Fitting a minibinder to a helical face of FliS

How can a small protein grip a surface where greasy and charged side chains lie side by side? That was the problem posed by this site on FliS, a flagellar secretion chaperone from Gammaproteobacteria. Covering nonpolar groups releases ordered water and favors association, but covering a charge is costly unless the binder supplies a partner for it. All structures and binding effects described here were computed, not measured.

The target sequence was: MFTEESGFDAYQQVDVEAQAAAASPYQLVLMLIEGFLDTLTRAEGHMEAKRFKEKGEAIARCLDIIGGLNSALDMERGGEMAEQMNRLYDFCSLRLFEASTGNDATKLAEVREVMTNIQEGWKNFGVAHGNN

The starting binder, 67 residues long, was: FLYVLRLLQNITLAESPDEAYELVERAMEFIREERRSTENPRERELFDEIYDALSRARDDYEAERRR

Computed backbone of the complex, before any changes:
Amino acid sequence: MFTEESGFDAYQQVDVEAQAAAASPYQLVLMLIEGFLDTLTRAEGHMEAKRFKEKGEAIARCLDIIGGLNSALDMERGGEMAEQMNRLYDFCSLRLFEASTGNDATKLAEVREVMTNIQEGWKNFGVAHGNN
Amino acid sequence: FLYVLRLLQNITLAESPDEAYELVERAMEFIREERRSTENPRERELFDEIYDALSRARDDYEAERRR
Repeated sequence: MFTEESGFDAYQQVDVEAQAAAASPYQLVLMLIEGFLDTLTRAEGHMEAKRFKEKGEAIARCLDIIGGLNSALDMERGGEMAEQMNRLYDFCSLRLFEASTGNDATKLAEVREVMTNIQEGWKNFGVAHGNN
Repeated sequence: FLYVLRLLQNITLAESPDEAYELVERAMEFIREERRSTENPRERELFDEIYDALSRARDDYEAERRR
């Protein structure tokens, strides 16, 4: 196990480094949104299975990711788009908290809808600017 | 803002209703103070929404503690 763990760590480190070196800010945002949606799916599954500790951990990770997305916004240069995204991220953060404390899957569904819409909007922005 | 998210995360990670209740009360006091100190109307509205969510969570955890 330690040998596999050591090899796994080296592999992960190299993979992350390569992605970071190649990633534009656009691609970094897309990667974070994909990680968020994957983690949100884990939280939904944990909540349905009543694994409440694991659900809380997954939602905390979602909050980490969305906090990073929110912090990356350039409010001075991003104008109304950055302000609207900031409001959407604030909304999602609050809904995630409410979903966790109330064990309310409908709040997770609302967050998924918002983040999916942001993801599609971001993908369309990248296509328009030649980032296919 | 990041400190507020950390407060919310700590509540979601609480291991007992007693711990969650105490963390919620501390977060509510922090939010009340931050709301008092800001003149930005958008921040005041956001803090009001956060406070309301915390208040609902407190009521839920209090009911669990009394069971």

The binder approached with its N-terminal loop, helix 1 and helix 3. Across from them, the target's helices displayed nonpolar I59, A60, L63, L94 and F97 among charged residues such as D64, R87, D90 and E98. Each mutant was built from and compared with the working design, meaning the best one so far. Mutations always refer to the binder.

The first mutant combined L46I and L54Q in helix 3, where L46 lay against the target's D90 and L54 against its F97. The pair was predicted to be very harmful, and no reliable model of the complex emerged. A polar amide may have suited the F97 ring poorly, or the β-branched isoleucine may have strained the helix, but the effects could not be separated.

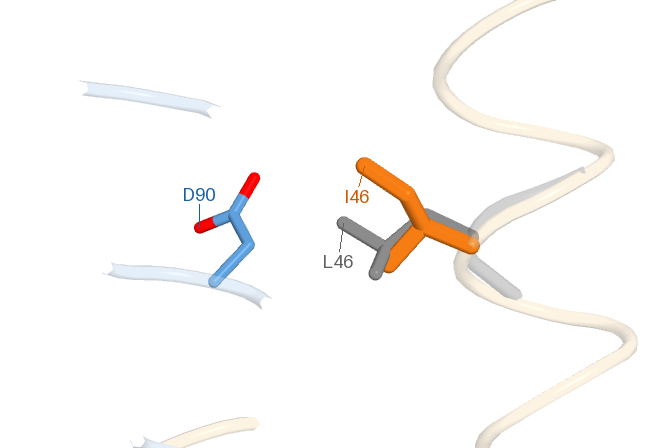
L46I near D90, laid onto the earlier design's pose, with the old side chain gray, the new one orange and target residues blue. Only one of the repeated predictions is pictured each time, with dashes for its possible hydrogen bonds; only those that persist from model to model count as bonds in the text.

R42Y replaced a helix 3 arginine that formed a salt bridge with the target's D90 but also sat near the like charge of its R87. This was predicted to be helpful, and the mutant became the working design. The tyrosine packed against R87 and hydrogen-bonded to D90, although the binder's Y61 lost touch with the target's T101. A neutral ring with a hydroxyl probably removed the repulsion while still giving the carboxylate a partner.

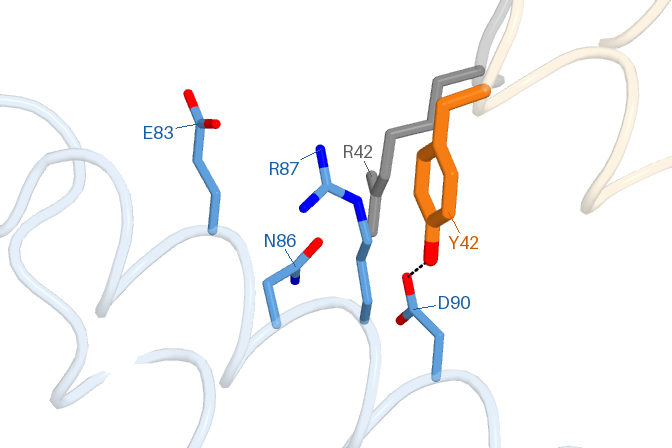
R42Y with target residues E83, N86, R87 and D90.

L46Y put a tyrosine in place of the leucine resting on the target's D90. It was predicted to be harmless, with no real gain, so leucine stayed. Y46 still covered D90 and added a hydrogen bond to the target's S93. Elsewhere, the binder's F1 reached the target's I66 and N70, while its T12 left the target's S100. New contacts did not add up to a better design.

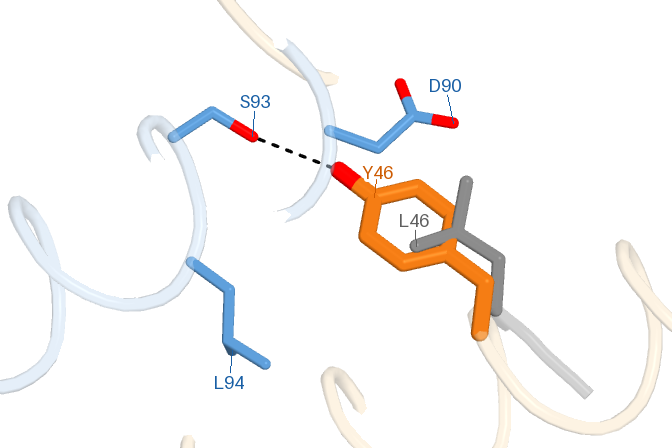
L46Y with target residues D90, S93 and L94.

Y42E exchanged the tyrosine bridging the target's R87 and D90 for an acid. The prediction was that this would be harmful. Glutamate only grazed R87 and made no bond to D90. Pairing it with an arginine looks attractive on paper, but it offered less packing surface and could not donate a hydrogen bond to the neighboring aspartate.

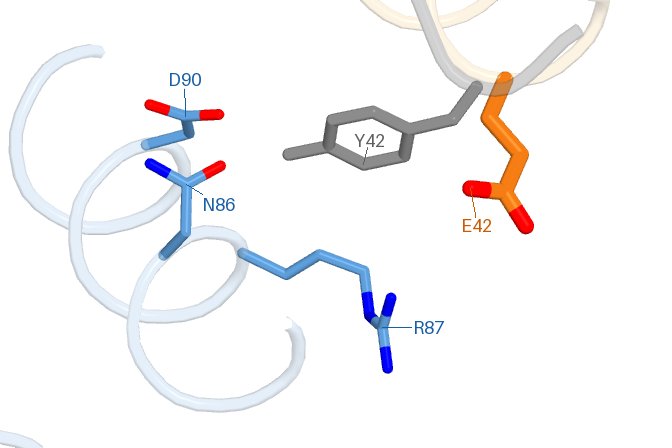
Y42E with target residues N86, R87 and D90.

E49Q removed the charge from a helix 3 residue that just brushed the target's L94. Predicted to be harmless but no improvement, it was not kept. The glutamine settled more fully against L94, as a neutral group might beside a leucine, yet this contact seemed to matter little.

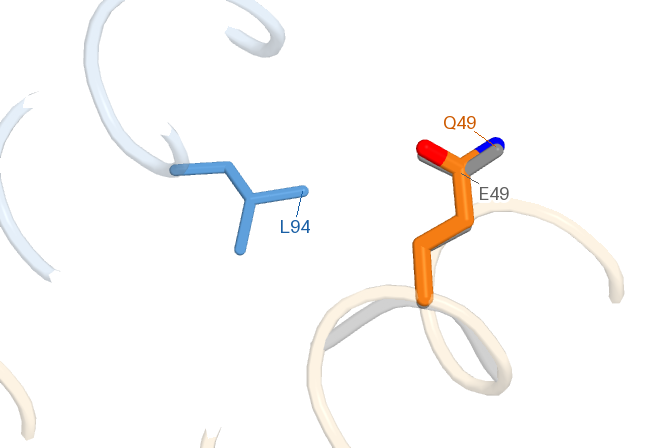
E49Q beside the target's L94.

L54F enlarged the leucine that met the target's F97. The change was predicted to be severely harmful, leaving the binder without a dependable placement. Aromatic rings often pack well together, but only if there is room, and this space may have been shaped for leucine.

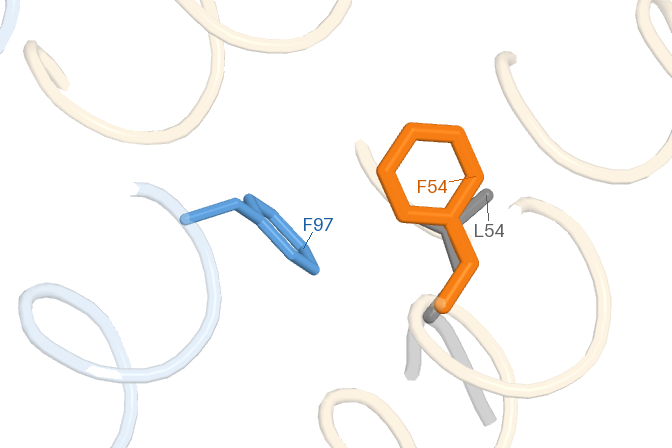
L54F beside the target's F97.

F1V and L8K came together. F1, in the N-terminal loop, lay on the target's D90, and L8, in helix 1, lay on its F97. The combination was predicted to be very harmful, and the model could not settle on a binding arrangement. Burying a lysine charge beside F97 was a plausible cause, though shrinking residue 1 may also have contributed.

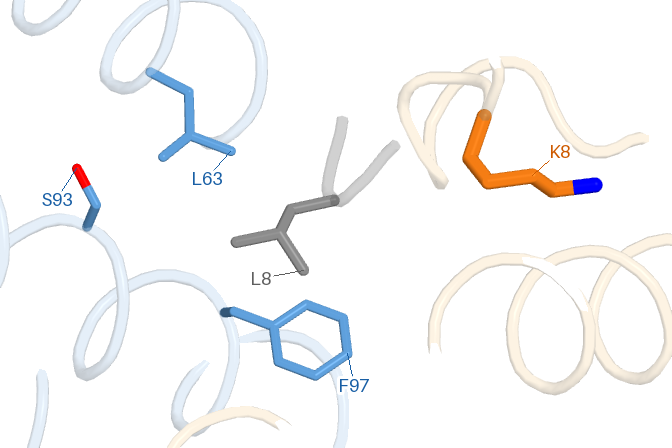
L8K laid onto the earlier design's pose, with target residues L63, S93 and F97.

L8F gave that same F97-facing leucine an aromatic replacement. The mutation was predicted to be helpful and joined R42Y in the working design. F8 kept the F97 contact and extended to the target's S93 and L94, while the binder's T12 moved off the target's S100 and onto G56 and I59. The ring apparently filled space that leucine had left open. The same substitution had thus fared very differently at positions 8 and 54, although both faced F97.

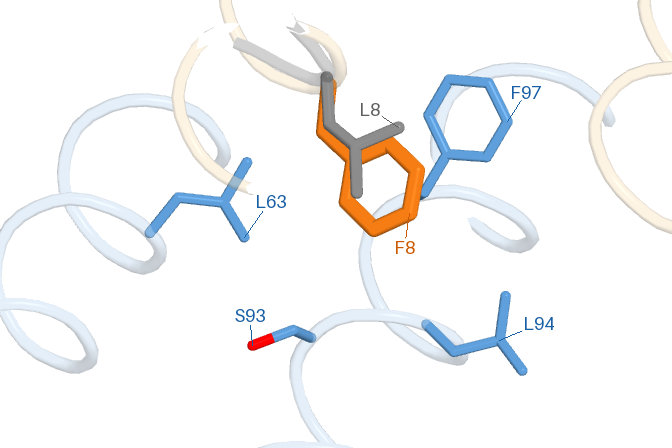
L8F with target residues L63, S93, L94 and F97.

E43L altered a helix 3 glutamate that had no lasting contact with the target. It was predicted to be strongly harmful. The leucine made no steady contact either, so the interface did not explain the result. An effect on the binder's own fold was one possibility.

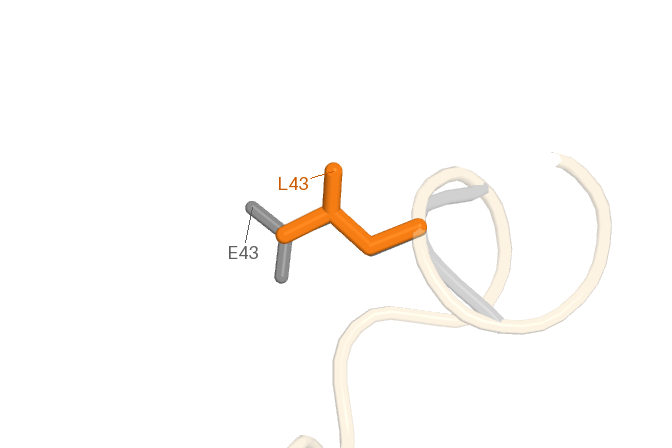
E43L, with the old binder laid onto the new pose and no target residue close enough to draw.

A53G removed the methyl group that helix 3 pressed against the target's F97 and E98. This was predicted to be very harmful, and no trustworthy pose remained. Glycine would both leave a gap and make the helix more flexible, and either could have accounted for the loss.

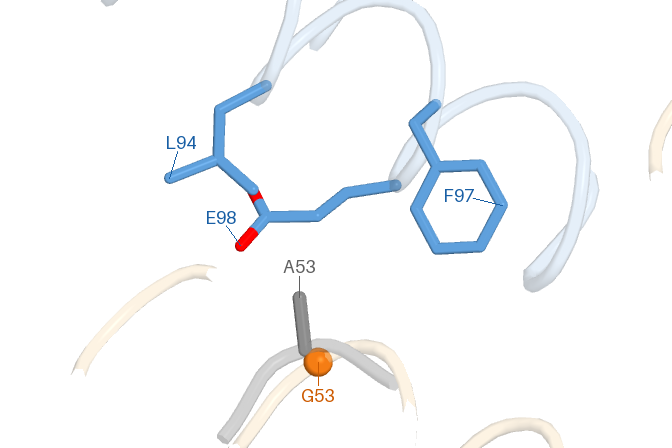
A53G with target residues L94, F97 and E98.

L54Y placed a phenol where leucine touched the target's F97. A large harmful effect was predicted, with no convincing bound structure. Together with L54F, this suggested that position 54 could not accommodate an aromatic ring, with or without a hydroxyl.

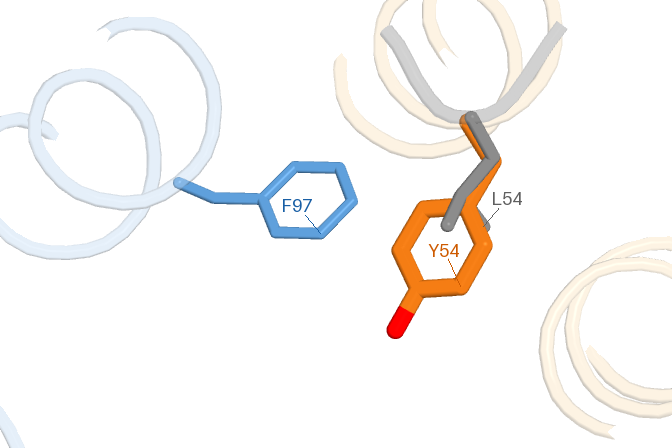
L54Y laid onto the earlier design's pose, beside the target's F97.

F1Y added a hydroxyl to the N-terminal phenylalanine, which by then rested on the target's D90 and S93. The addition was predicted to be harmful. Y1 packed on D90 and hydrogen-bonded to it, but no longer touched S93. The new bond may not have repaid the cost of stripping water from the hydroxyl, especially as the binder's Y42 already served as a partner for D90.

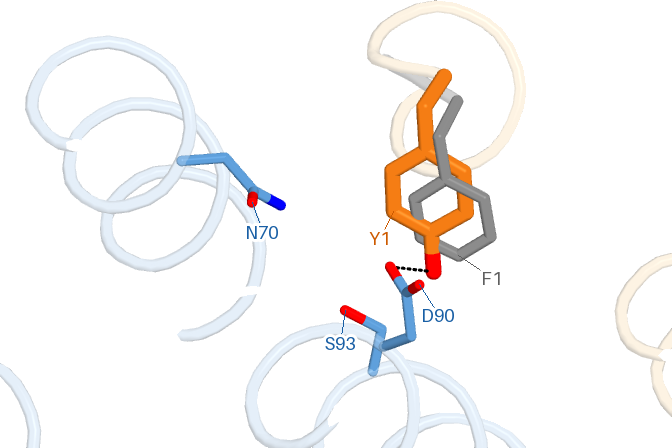
F1Y with target residues N70, D90 and S93.

I11Y and A53Y introduced tyrosines on helices 1 and 3. I11 had touched the target's F97, and A53 both F97 and E98. Together they were predicted to be severely harmful, and the complex could not be modelled with confidence. Crowding around F97 seemed likely, though neither mutation could be blamed individually.

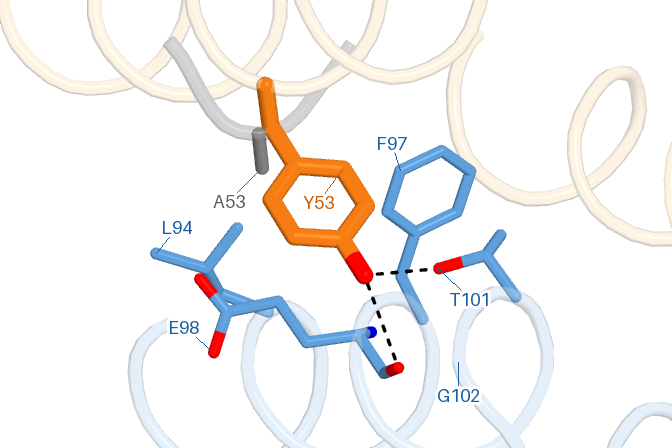
A53Y with target residues L94, F97, E98, T101 and G102.

T12Q lengthened a helix 1 residue nestled against the target's G56 and I59. The mutant's change was predicted to be very harmful, and its position on the target became uncertain. Because glycine has no side chain, a helix can approach it closely, and the longer, more polar glutamine probably did not fit.

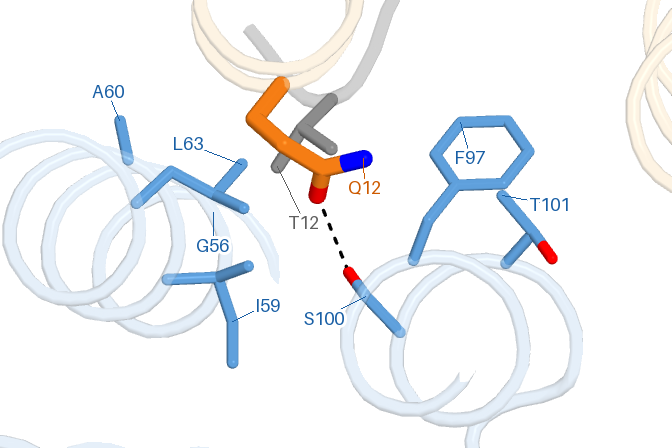
T12Q among target residues including G56, I59, A60 and L63.

Y42F removed only the hydroxyl from the tyrosine that lay on the target's R87 and bonded to its D90. This deletion was predicted to be strongly harmful. The ring still packed on R87, but the hydrogen bond was gone, which suggested that the bond was central to the tyrosine's value. The contacts did not explain why this penalty exceeded that of Y42E, which was made in an earlier working design.

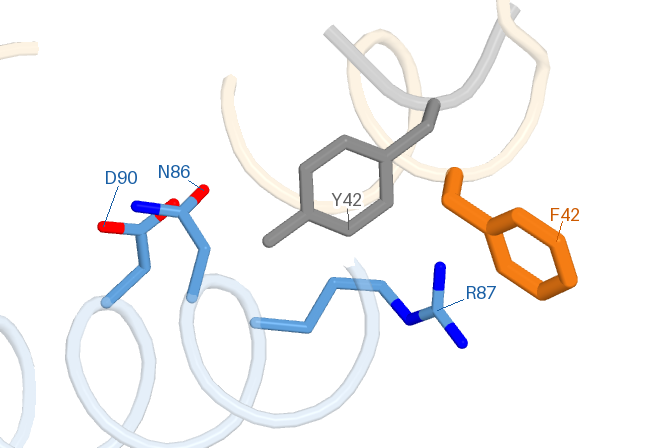
Y42F with target residues N86, R87 and D90.

Q9M was paired with A57N. In helix 1, Q9 packed on the target's A60 and L63 and hydrogen-bonded to D64 and the backbone of A60. In helix 3, A57 touched the target's T101. The pair was predicted to be very harmful and yielded no credible pose. Methionine could not reproduce the amide's bonds, and asparagine was bulkier and less helix-friendly than alanine, so either may have been responsible.

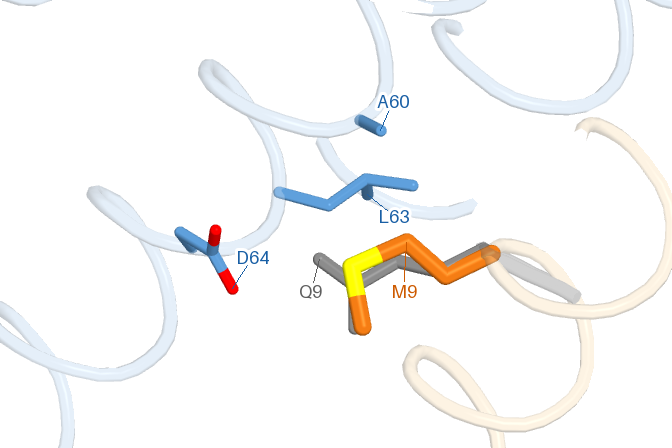
Q9M laid onto the earlier design's pose, with target residues A60, L63 and D64.

I11R replaced the isoleucine alongside the target's F97 with arginine. Here the prediction was of a severely harmful change, with no well-defined complex. Arginine can stack on aromatic rings, but this position probably needed compact nonpolar packing that a long, charged side chain could not supply.

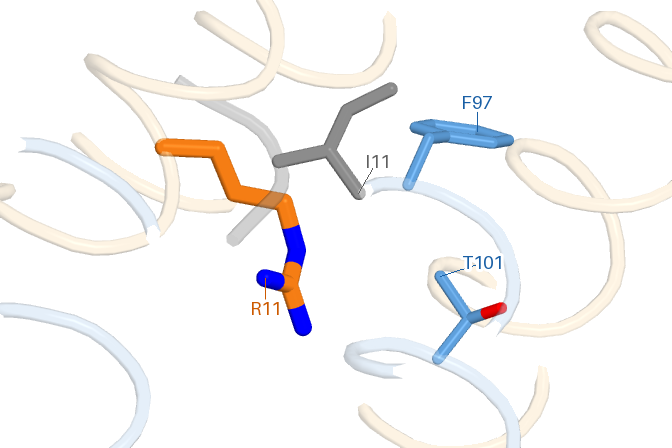
I11R with target residues F97 and T101.

Q9E and L13F both changed helix 1. Q9 bonded to the target's D64 and A60 backbone, while L13 lay over its E57 and A60. The double mutation was predicted to be very harmful, and the binder had no reliable placement. Glutamate would have lost the amide's donor group and brought a negative charge toward D64, although the added bulk at position 13 could not be ruled out.

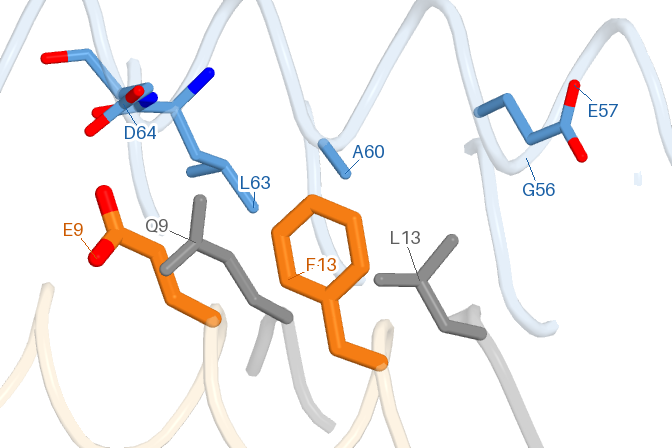
Q9E and L13F with target residues G56, E57, A60, L63 and D64.

F1M and D60N changed opposite ends of the binder's chain. F1 covered the target's D90 and S93, and D60, in helix 3, made only glancing contact with its T101. The pair was predicted to be very helpful, and both were carried forward. M1 packed on D90, while N60 hydrogen-bonded to the T101 backbone. Unlike aspartate, asparagine can donate to a backbone carbonyl, which offered a plausible explanation. Flexible methionine may also have fitted better, and neither mutation was tested alone.

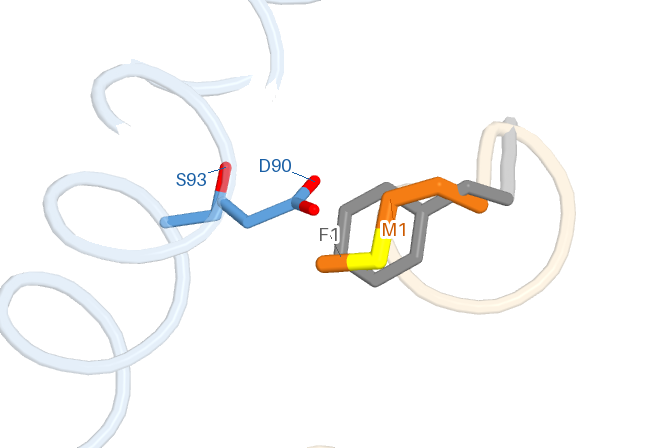
F1M with target residues D90 and S93.

The best design overall carried F1M, L8F, R42Y and D60N. It was predicted to be a large improvement on the start, with a confidently modelled interface.

Its sequence was: MLYVLRLFQNITLAESPDEAYELVERAMEFIREERRSTENPYERELFDEIYDALSRARDNYEAERRR

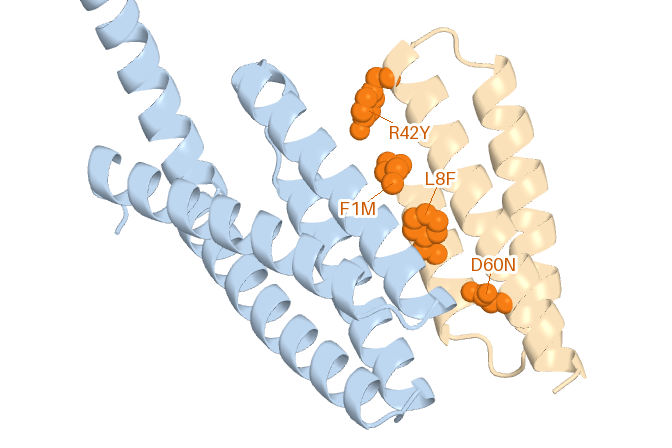
The final complex, with the target pale blue, the binder pale orange and side chains that differ from the start as orange spheres.

The predictions favored a closely fitted nonpolar cluster around the target's F97, with phenylalanine at binder position 8, isoleucine at 11, alanine at 53 and leucine at 54. Size mattered position by position: a ring was welcome at 8 but not at 54. Arginine at 11, glycine at 53 and glutamine in place of the compact T12 were all disfavored, as was leucine at 43, despite its lack of target contact.

Around that cluster, the predictions favored polar groups matched to their neighbors. The target's R87 and D90 were best served by tyrosine at 42, with both ring and hydroxyl, rather than by a charge or a bare ring. The binder's Q9 kept its bonds to the target's A60 and D64, and its R56 kept a salt bridge to E98, although neither was tested alone. Methionine at 1 and asparagine at 60 were favored as a pair. Positions 46 and 49 tolerated some change without benefit, and tyrosine at 1 was a caution against adding a hydrogen bond simply because one could form.